# Antibody Fv mutations against a Bacillota biotin carboxylase N-terminal domain-containing protein

Target sequence: MIHKLFVANRGEIALRILRTCREMGITCVIGYSKADKESLPVLLADEAVCIGDSLASDSYLNAGSIIQAACLCGCDAIHPGFGFLSENAEFARMVEACGLVFVGPRWQV

Starting Fv, numbered sequentially along each chain: VH: EVQLVESGAEVKKPGSSVKVSCKASGGTFSTLFLTWVRQAPGQGLEWVGGFFPFFKNANYAQKFQGRVTITADESTSTAYMELTSLTSEDTAVYYCARLARPASYDEQPWGQGTLVTVSS VL: DIQLTQSPSSLSASVGDRVTITCQASQDIIIRFNWYQQKPGKAPNLLIYDISRLLTGVPSRFRGSGSGTDFTFTISSLQPEDIATYYCQQIGLNSLTFGQGTRLEIK

This is the structural model for those sequences.
């Protein structure tokens, strides 16, 4: 059972995941780059944490920062949304090795 | 429950090195963030550095860059903090702590502390 | 490194007084924020975690609040056993930082 979900995405993708979490009673943590600090998902989230600088390579594509932030925030799972690390098998394996659930794109359907 | 046991007190001469150990029990060592904090007599708490065993990656406070090395041995669930080029200003109690994710608890267990005395 | 600035560095108050300690972070990319109590001659003890949550067994007179870069620790009615030094702490991706400490004394 997932109680707290870390979202490593932005914009509309992050908003859809946040909505689904609220419908399911799951606490949602939005991971964001510095450029997205004032974005709507961050403003509406239960919790939000900066995972890096504005470039995707420093944030949404930084596997180490995402996993470390999720662990430190006490999350059970990571949802990468679509794009970025969502189809990265090595990232999924790293997430699971840390004892976290990797939530694939189909979870939203 | 996570428990941390540190090595015993040490007396060191200026210019030498000290290596403090921190043995963890009651948790999954590879998924935890270990940190070292010191406190000189009459002073505040000072972060030295930390280690995230999964990534085998250490981060150090700027003050200690170049003098401190933090390592871990997963087979014994033990972390080590080595501080080199000791001066009398390094006299302090050195604590290790783990950032665990306890189920319904928000524990941050601390070791008992290791007194390191640097005297000429 | 994120710097934490506590205010005041020391204070003196009477039993029953409301005590307020503030902590300001140099940046707002803090993942976790805690308050510690340290009594003379003892190791620090966690008191409040994740800004406002009391550790089990901590009296309800202790309270934490804040967001962004500004955090507040309050004792609603000071008791004699609250003599201690109080530290704020942040945990970030690459650092763990303490404030300078606030020494609390009873008048």
């Amino acid at each position: 059972m997932i109680h707290k979900l870390f979202v490593a995405n932005r914009g509309e993708i992050a908003l859809r995941i946040l909505r689904t979490c609220r419908e399911m009673g799951i606490t949602c943590v939005i991971g964001y780059s510095k450029a997205d600090k004032e974005s709507l998902p961050v403003l509406l989230a239960d919790e939000a944490v900066c995972i890096g600088d504005s470039l995707a390579s420093d944030s949404y594509l930084n596997a180490g920062s995402i996993i470390q932030a999720a662990c430190l925030c006490g999350c059970d799972a990571i949802h990468p949304g679509f794009g970025f690390l969502s189809e990265n098998a090595e990232f999924a394996r790293m997430v699971e090795a840390c004892g976290l659930v990797f939530v694939g794109p189909r979870w939203q359907v | 429950e996570v428990q941390l046991v540190e090595s015993g007190a040490e007396v060191k001469k200026p210019g030498s090195s000290v290596k403090v150990s921190c043995k963890a029990s009651g948790g999954t060592f590879s998924t935890l963030f270990l940190t070292w904090v010191r406190q000189a007599p009459g002073q505040g708490l000072e972060w030295v550095g930390g280690f995230f065993p999964f990534f085998k990656n250490a981060n150090y406070a700027q003050k200690f860059q170049g003098r401190v090395t933090i390592t871990a041995d997963e087979s014994t669930s033990t972390a080590y903090m080595e501080l080199t080029s000791l001066t009398s200003e390094d006299t302090a109690v050195y604590y290790c702590a783990r950032l665990a994710r306890p189920a319904s608890y928000d524990e941050q267990p601390w070791g008992q502390g290791t007194l390191v005395t640097v005297s000429s | 490194d994120i710097q934490l600035t506590q205010s005041p560095s020391s204070l003196s108050a009477s039993v029953g007084d409301r005590v307020t300690i503030t902590c300001q972070a140099s940046q707002d990319i803090i993942i976790r924020f805690n308050w510690y109590q340290q009594k003379p001659g003892k190791a620090p003890n966690l008191l409040i975690y994740d800004i406002s949550r009391l550790l089990t067994g901590v009296p309800s007179r202790f309270r934490g609040s804040g967001s962004g870069t500004d955090f507040t620790f309050t004792i609603s009615s000071l008791q004699p056993e609250d003599i201690a030094t109080y530290y704020c702490q942040q945990i970030g991706l690459n650092s763990l930082t303490f404030g300078q400490g606030t020494r609390l004394e009873i008048k």

All structures and effects on binding described here are computed, not measured.

## Round 1: light L93Y/N94H

In CDR-L3, light L93 rests against target I51, S65, Q68 and A69, and its backbone hydrogen-bonds to Q68, which light N94 only grazes. The pair of mutations is predicted to impair binding. No reliable pose emerges. Two aromatic rings may crowd this helix face, though neither can be blamed alone.

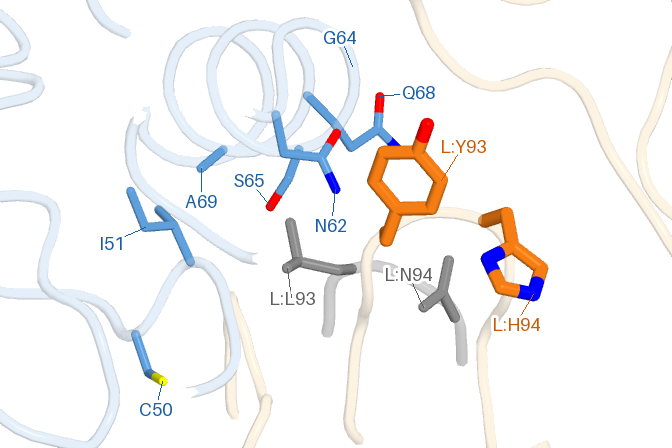
Light L93Y/N94H near target S65, Q68 and A69, with old side chains gray, new ones orange and target residues blue. Only one of the repeated predictions is pictured each time, with dashes for its possible hydrogen bonds; a bond that most other predictions lack is treated as absent in the text.

## Round 2: light R32K/L93Y

Light R32, in CDR-L1, hydrogen-bonds to the backbone of target L72, and L93 again gives up its contacts around A69 to tyrosine. Predicted binding is impaired, and the placement is uncertain. Lysine keeps the charge but has less reach, and the bulky tyrosine remains a suspect.

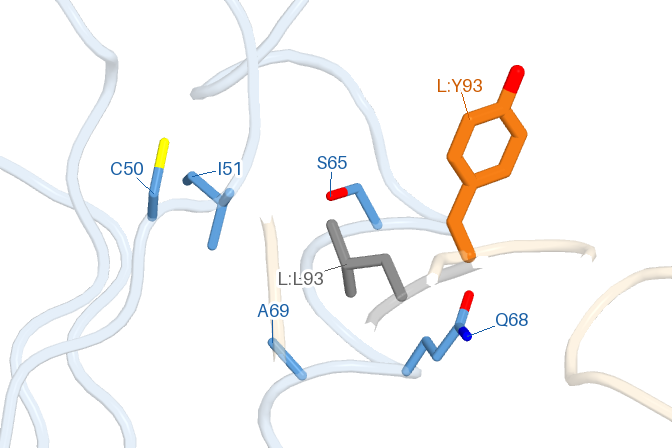
Light L93Y beside target I51, S65, Q68 and A69.

## Round 3: light I91A/N94H

Light I91, in CDR-L3, leans on target L72, while N94 brushes Q68. These mutations are predicted to impair binding. Without a dependable pose, one can only suggest that alanine leaves L72 less covered, or that histidine fits poorly.

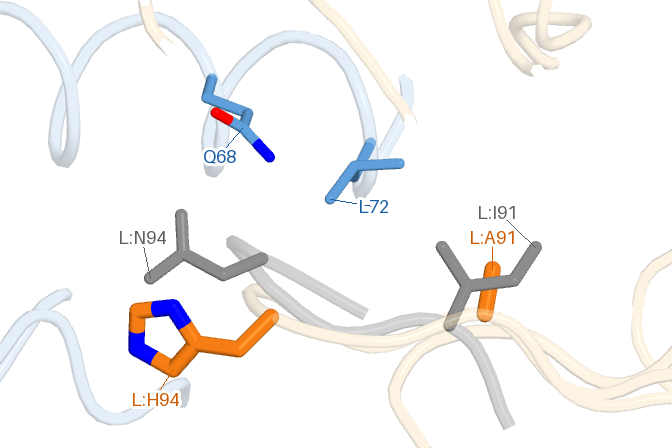
Light I91A/N94H with target Q68 and L72.

## Round 4: heavy Q108N

Heavy Q108, in CDR-H3, has no lasting contact with the target. Shortening it by one methylene is predicted to impair binding. The pose becomes uncertain, which the contacts do not explain. The starting design stays the working design.

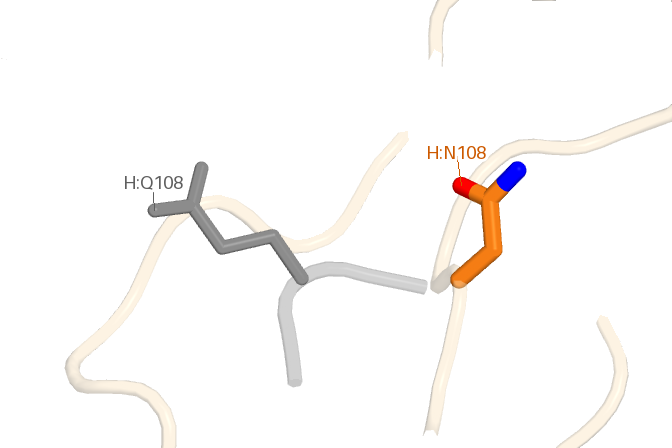
Heavy Q108N overlaid on the earlier pose, with no target residue near enough to draw.

## Round 5: heavy T31I/light I31F

Heavy T31, in CDR-H1, skims target C98, and light I31, in CDR-L1, sits against V49, A69 and L72. The prediction is that enlarging both impairs binding. The complex is not reliably placed, perhaps because one site lacks room for the added bulk.

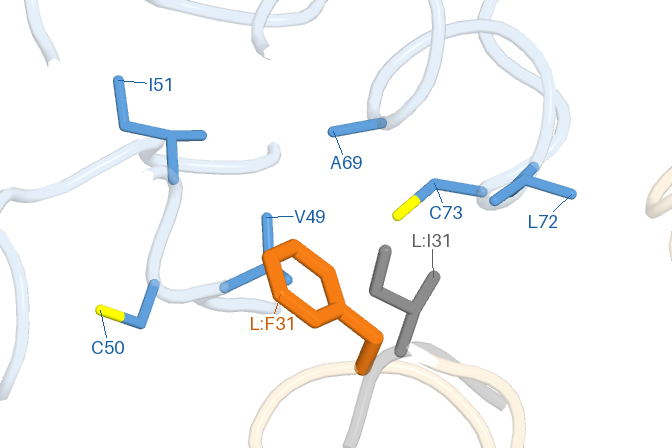
Light I31F overlaid on the earlier pose, near target V49, A69 and L72.

## Round 6: light D28Y/L93S

Light D28, in CDR-L1, forms a salt bridge with target K37, and L93 covers the patch around A69. This combination is expected to impair binding. It yields no trustworthy pose. Tyrosine cannot keep the charge pair and serine offers little nonpolar surface, so either could be responsible.

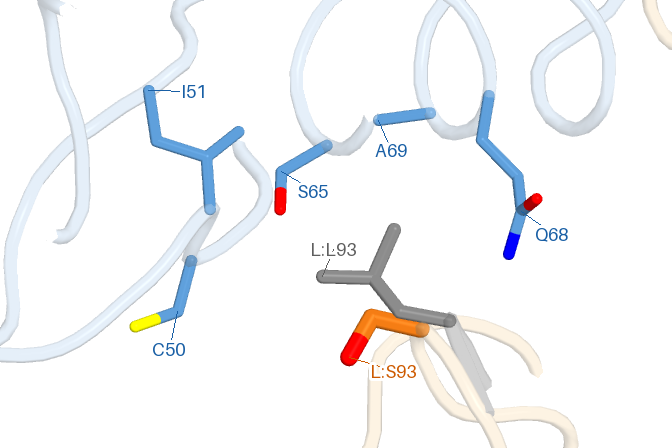
Light L93S overlaid on the earlier pose, near target S65, Q68 and A69.

## Round 7: heavy T31S/F54Y

Heavy T31 just reaches target C98, while heavy F54, in CDR-H2, lies on the helix bearing M94, A97 and C98. The mutations are predicted to improve binding, and the variant becomes the working design.

S31 now settles against C98, and Y54 keeps all three neighbours. Heavy F52 gains target C71, while light L93 loses I51 and its backbone hydrogen bond to Q68. Dropping threonine's methyl may allow a closer approach while tyrosine preserves the ring, but their contributions cannot be separated.

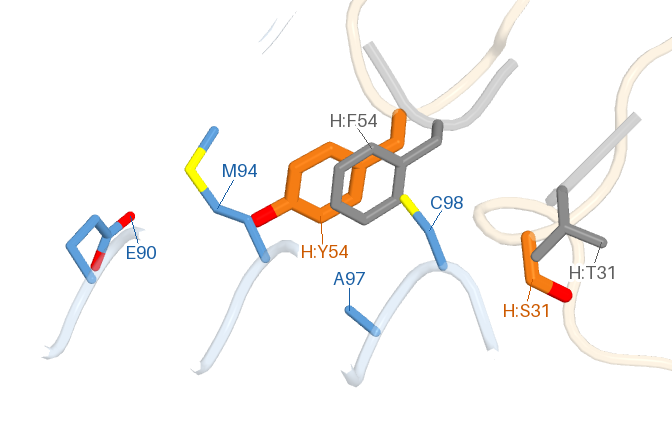
Heavy T31S/F54Y against target M94, A97 and C98.

## Round 8: light R32F

In the working design, light R32 lies against target C73. Phenylalanine leaves predicted binding about the same and is not kept.

The ring touches target V49, L72 and C73, and the pose shifts. Heavy F33 gains Q68 and C71, and heavy P53 gains I67. However, heavy F52 loses C71, and Y54 loses A97 and C98. The gains and losses appear to cancel.

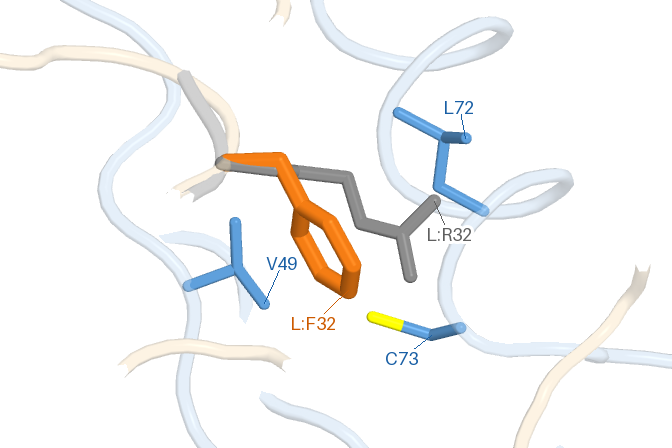
Light R32F near target V49, L72 and C73, with the old binder overlaid on the new pose.

## Round 9: heavy S30T/F52V

Heavy S30, in CDR-H1, lightly touches target A97, and F52, in CDR-H2, covers Q68 and C71. Binding is predicted to be impaired. No clear pose results. Valine is probably too short to replace the ring on this helix, although threonine may also contribute.

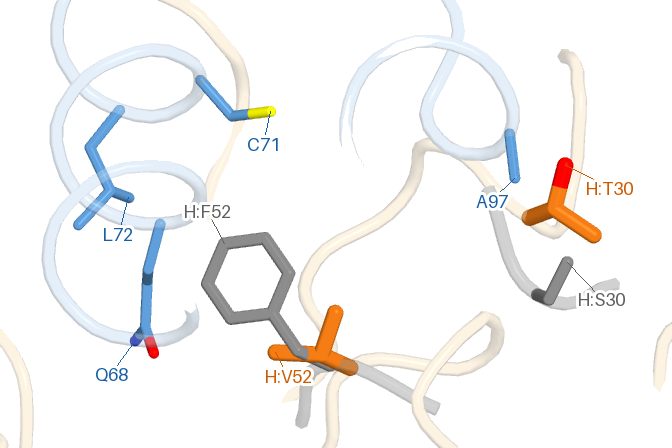
Heavy S30T/F52V with target Q68, C71, L72 and A97.

## Round 10: heavy N57T/light I31L

Heavy N57, in CDR-H2, rests on target Q68 and hydrogen-bonds to it. Light I31 now contacts V49, L72 and C73. Together the mutations are predicted to improve binding greatly, giving a new working design.

T57 retains the hydrogen bond without the packing, and L31 meets the same three residues. Leucine branches farther from the backbone and may fit better between the target's strand and helix, but the contacts explain neither the size of the gain nor which mutation supplies it.

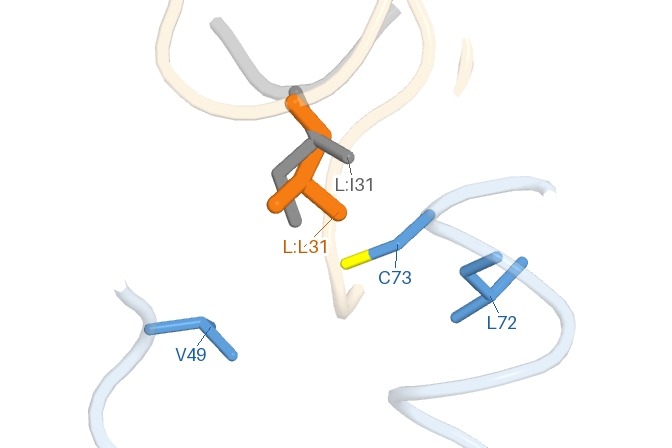
Light I31L among target V49, L72 and C73.

## Round 11: heavy S30R/R101S

Heavy S30 now hydrogen-bonds to the backbone of target A97, and heavy R101, in CDR-H3, to that of C98 and G99. Exchanging the two residue types is predicted to impair binding severely. The pose is unreliable. Exposed backbone at a helix end likely needs precisely placed donors, and serine may fall short where arginine reached, while arginine may overshoot at position 30.

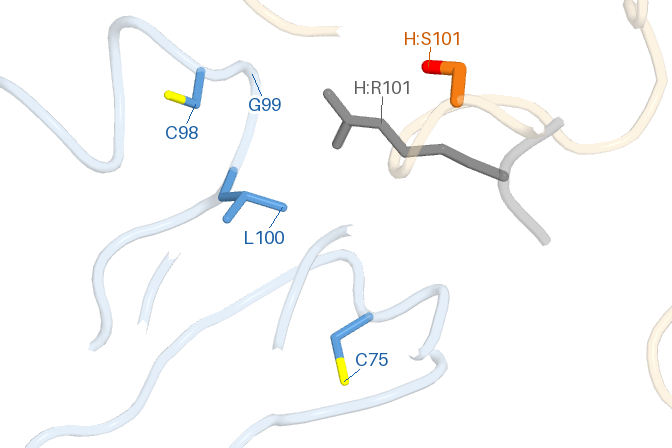
Heavy R101S near target C98 and G99.

## Round 12: heavy Y54L

Heavy Y54 spans target M94, A97 and C98. Leucine alone is predicted to impair binding sharply, and leaves no credible pose. Since phenylalanine and tyrosine both make these contacts, the site seems to need a broad, flat ring more than hydrophobicity alone.

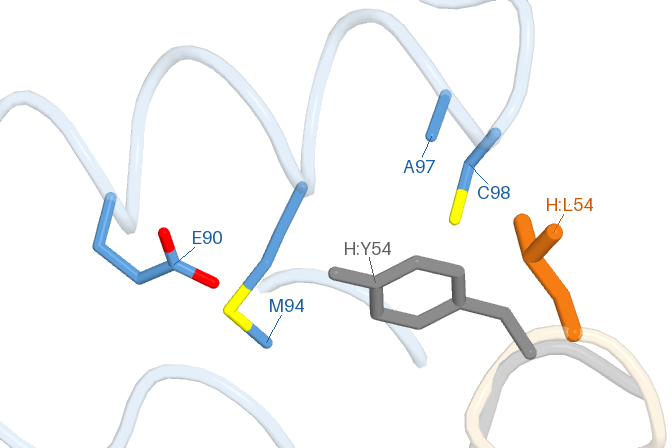
Heavy Y54L facing target M94, A97 and C98.

## Round 13: heavy P102Q/A103N

In CDR-H3, heavy P102 sits against target G74, and A103 grazes D76. The polar replacements are predicted to impair binding heavily.

Q102 reaches target K4 and D76 and forms a backbone-to-backbone hydrogen bond with G74, while N103 makes no stable contact. The new contacts do not account for the loss. Giving up proline's rigidity, or pulling polar groups out of water, may cost more than they return.

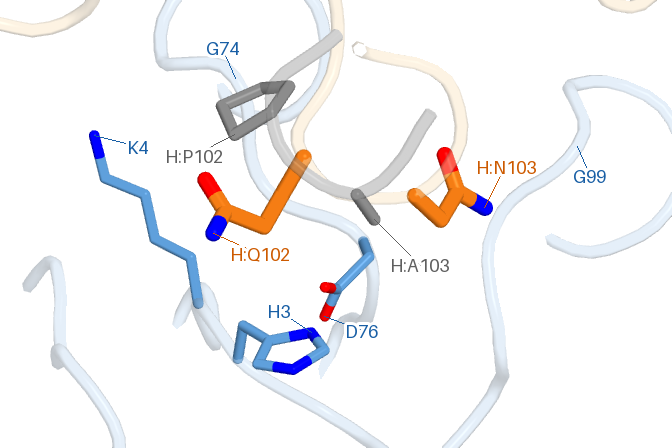
Heavy P102Q/A103N near target K4, G74 and D76.

## Round 14: heavy S30R/S31L

Heavy S30 hydrogen-bonds to the target's A97 backbone, and S31 nestles against C98. Predicted binding is greatly impaired by the two larger residues. The placement is again uncertain, consistent with CDR-H1 lying too close to the helix for bulky side chains. S30R is never tested alone.

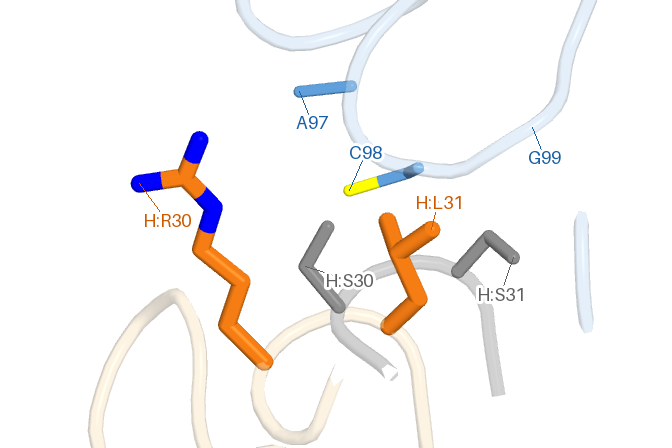
Heavy S30R/S31L beside target A97, C98 and G99.

## Round 15: light L96I

Light L96, in CDR-L3, makes no persistent target contact. Isoleucine is predicted to improve binding and is kept. It makes no steady contact either, so any benefit is probably indirect, perhaps through loop shape or heavy–light packing.

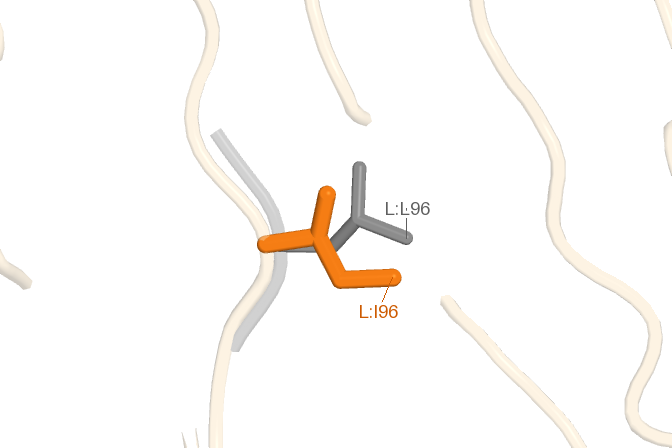
Light L96I, with no target residue close enough to show.

## The final design

The best design carries heavy T31S/F54Y/N57T and light I31L/L96I. It has a confidently modelled interface and is predicted to bind far better than the start.

Final sequence: VH: EVQLVESGAEVKKPGSSVKVSCKASGGTFSSLFLTWVRQAPGQGLEWVGGFFPYFKTANYAQKFQGRVTITADESTSTAYMELTSLTSEDTAVYYCARLARPASYDEQPWGQGTLVTVSS VL: DIQLTQSPSSLSASVGDRVTITCQASQDIILRFNWYQQKPGKAPNLLIYDISRLLTGVPSRFRGSGSGTDFTFTISSLQPEDIATYYCQQIGLNSITFGQGTRLEIK

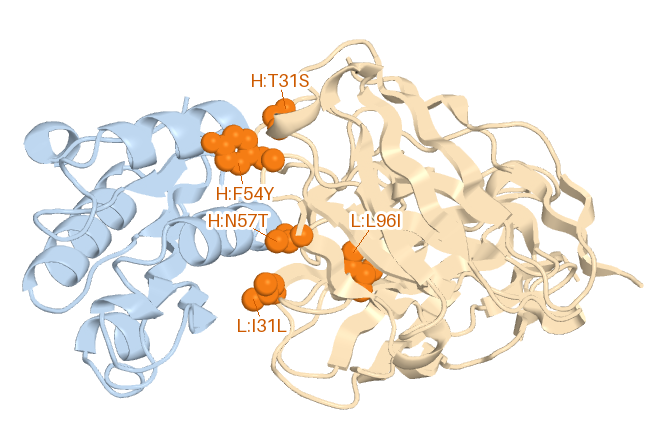
The final complex, with the target pale blue, the binder pale orange and side chains that differ from the start as orange spheres.

## What the target wants

The predictions favor aromatic cover over two target helices. Heavy F33 meets L72, F52 spans Q68, C71 and L72, Y54 lies on M94, A97 and C98, and F55 bridges both helices. The case for a ring is clearest at heavy 54.

Around these, they favor small residues at heavy 30 and 31 and well-placed hydrogen bonds: heavy S30 to the A97 backbone, R101 to the C98 and G99 backbone, and T57 to Q68. Compact heavy P102 and A103 suit the target loops at G74, H3 and D76. Leucines at light 31 and 93 cover the nonpolar patch around V49, A69 and L72, while light 32 accepts arginine or phenylalanine.

Avoid losing the CDR-H2 rings, enlarging heavy 30 and 31, putting amides at heavy 102 and 103, or replacing light L93 with tyrosine or serine, bearing in mind that most of this evidence comes from paired mutations. Extra contacts do not guarantee better predicted binding, and residues without steady contacts, such as heavy 108 and light 96, can still change it.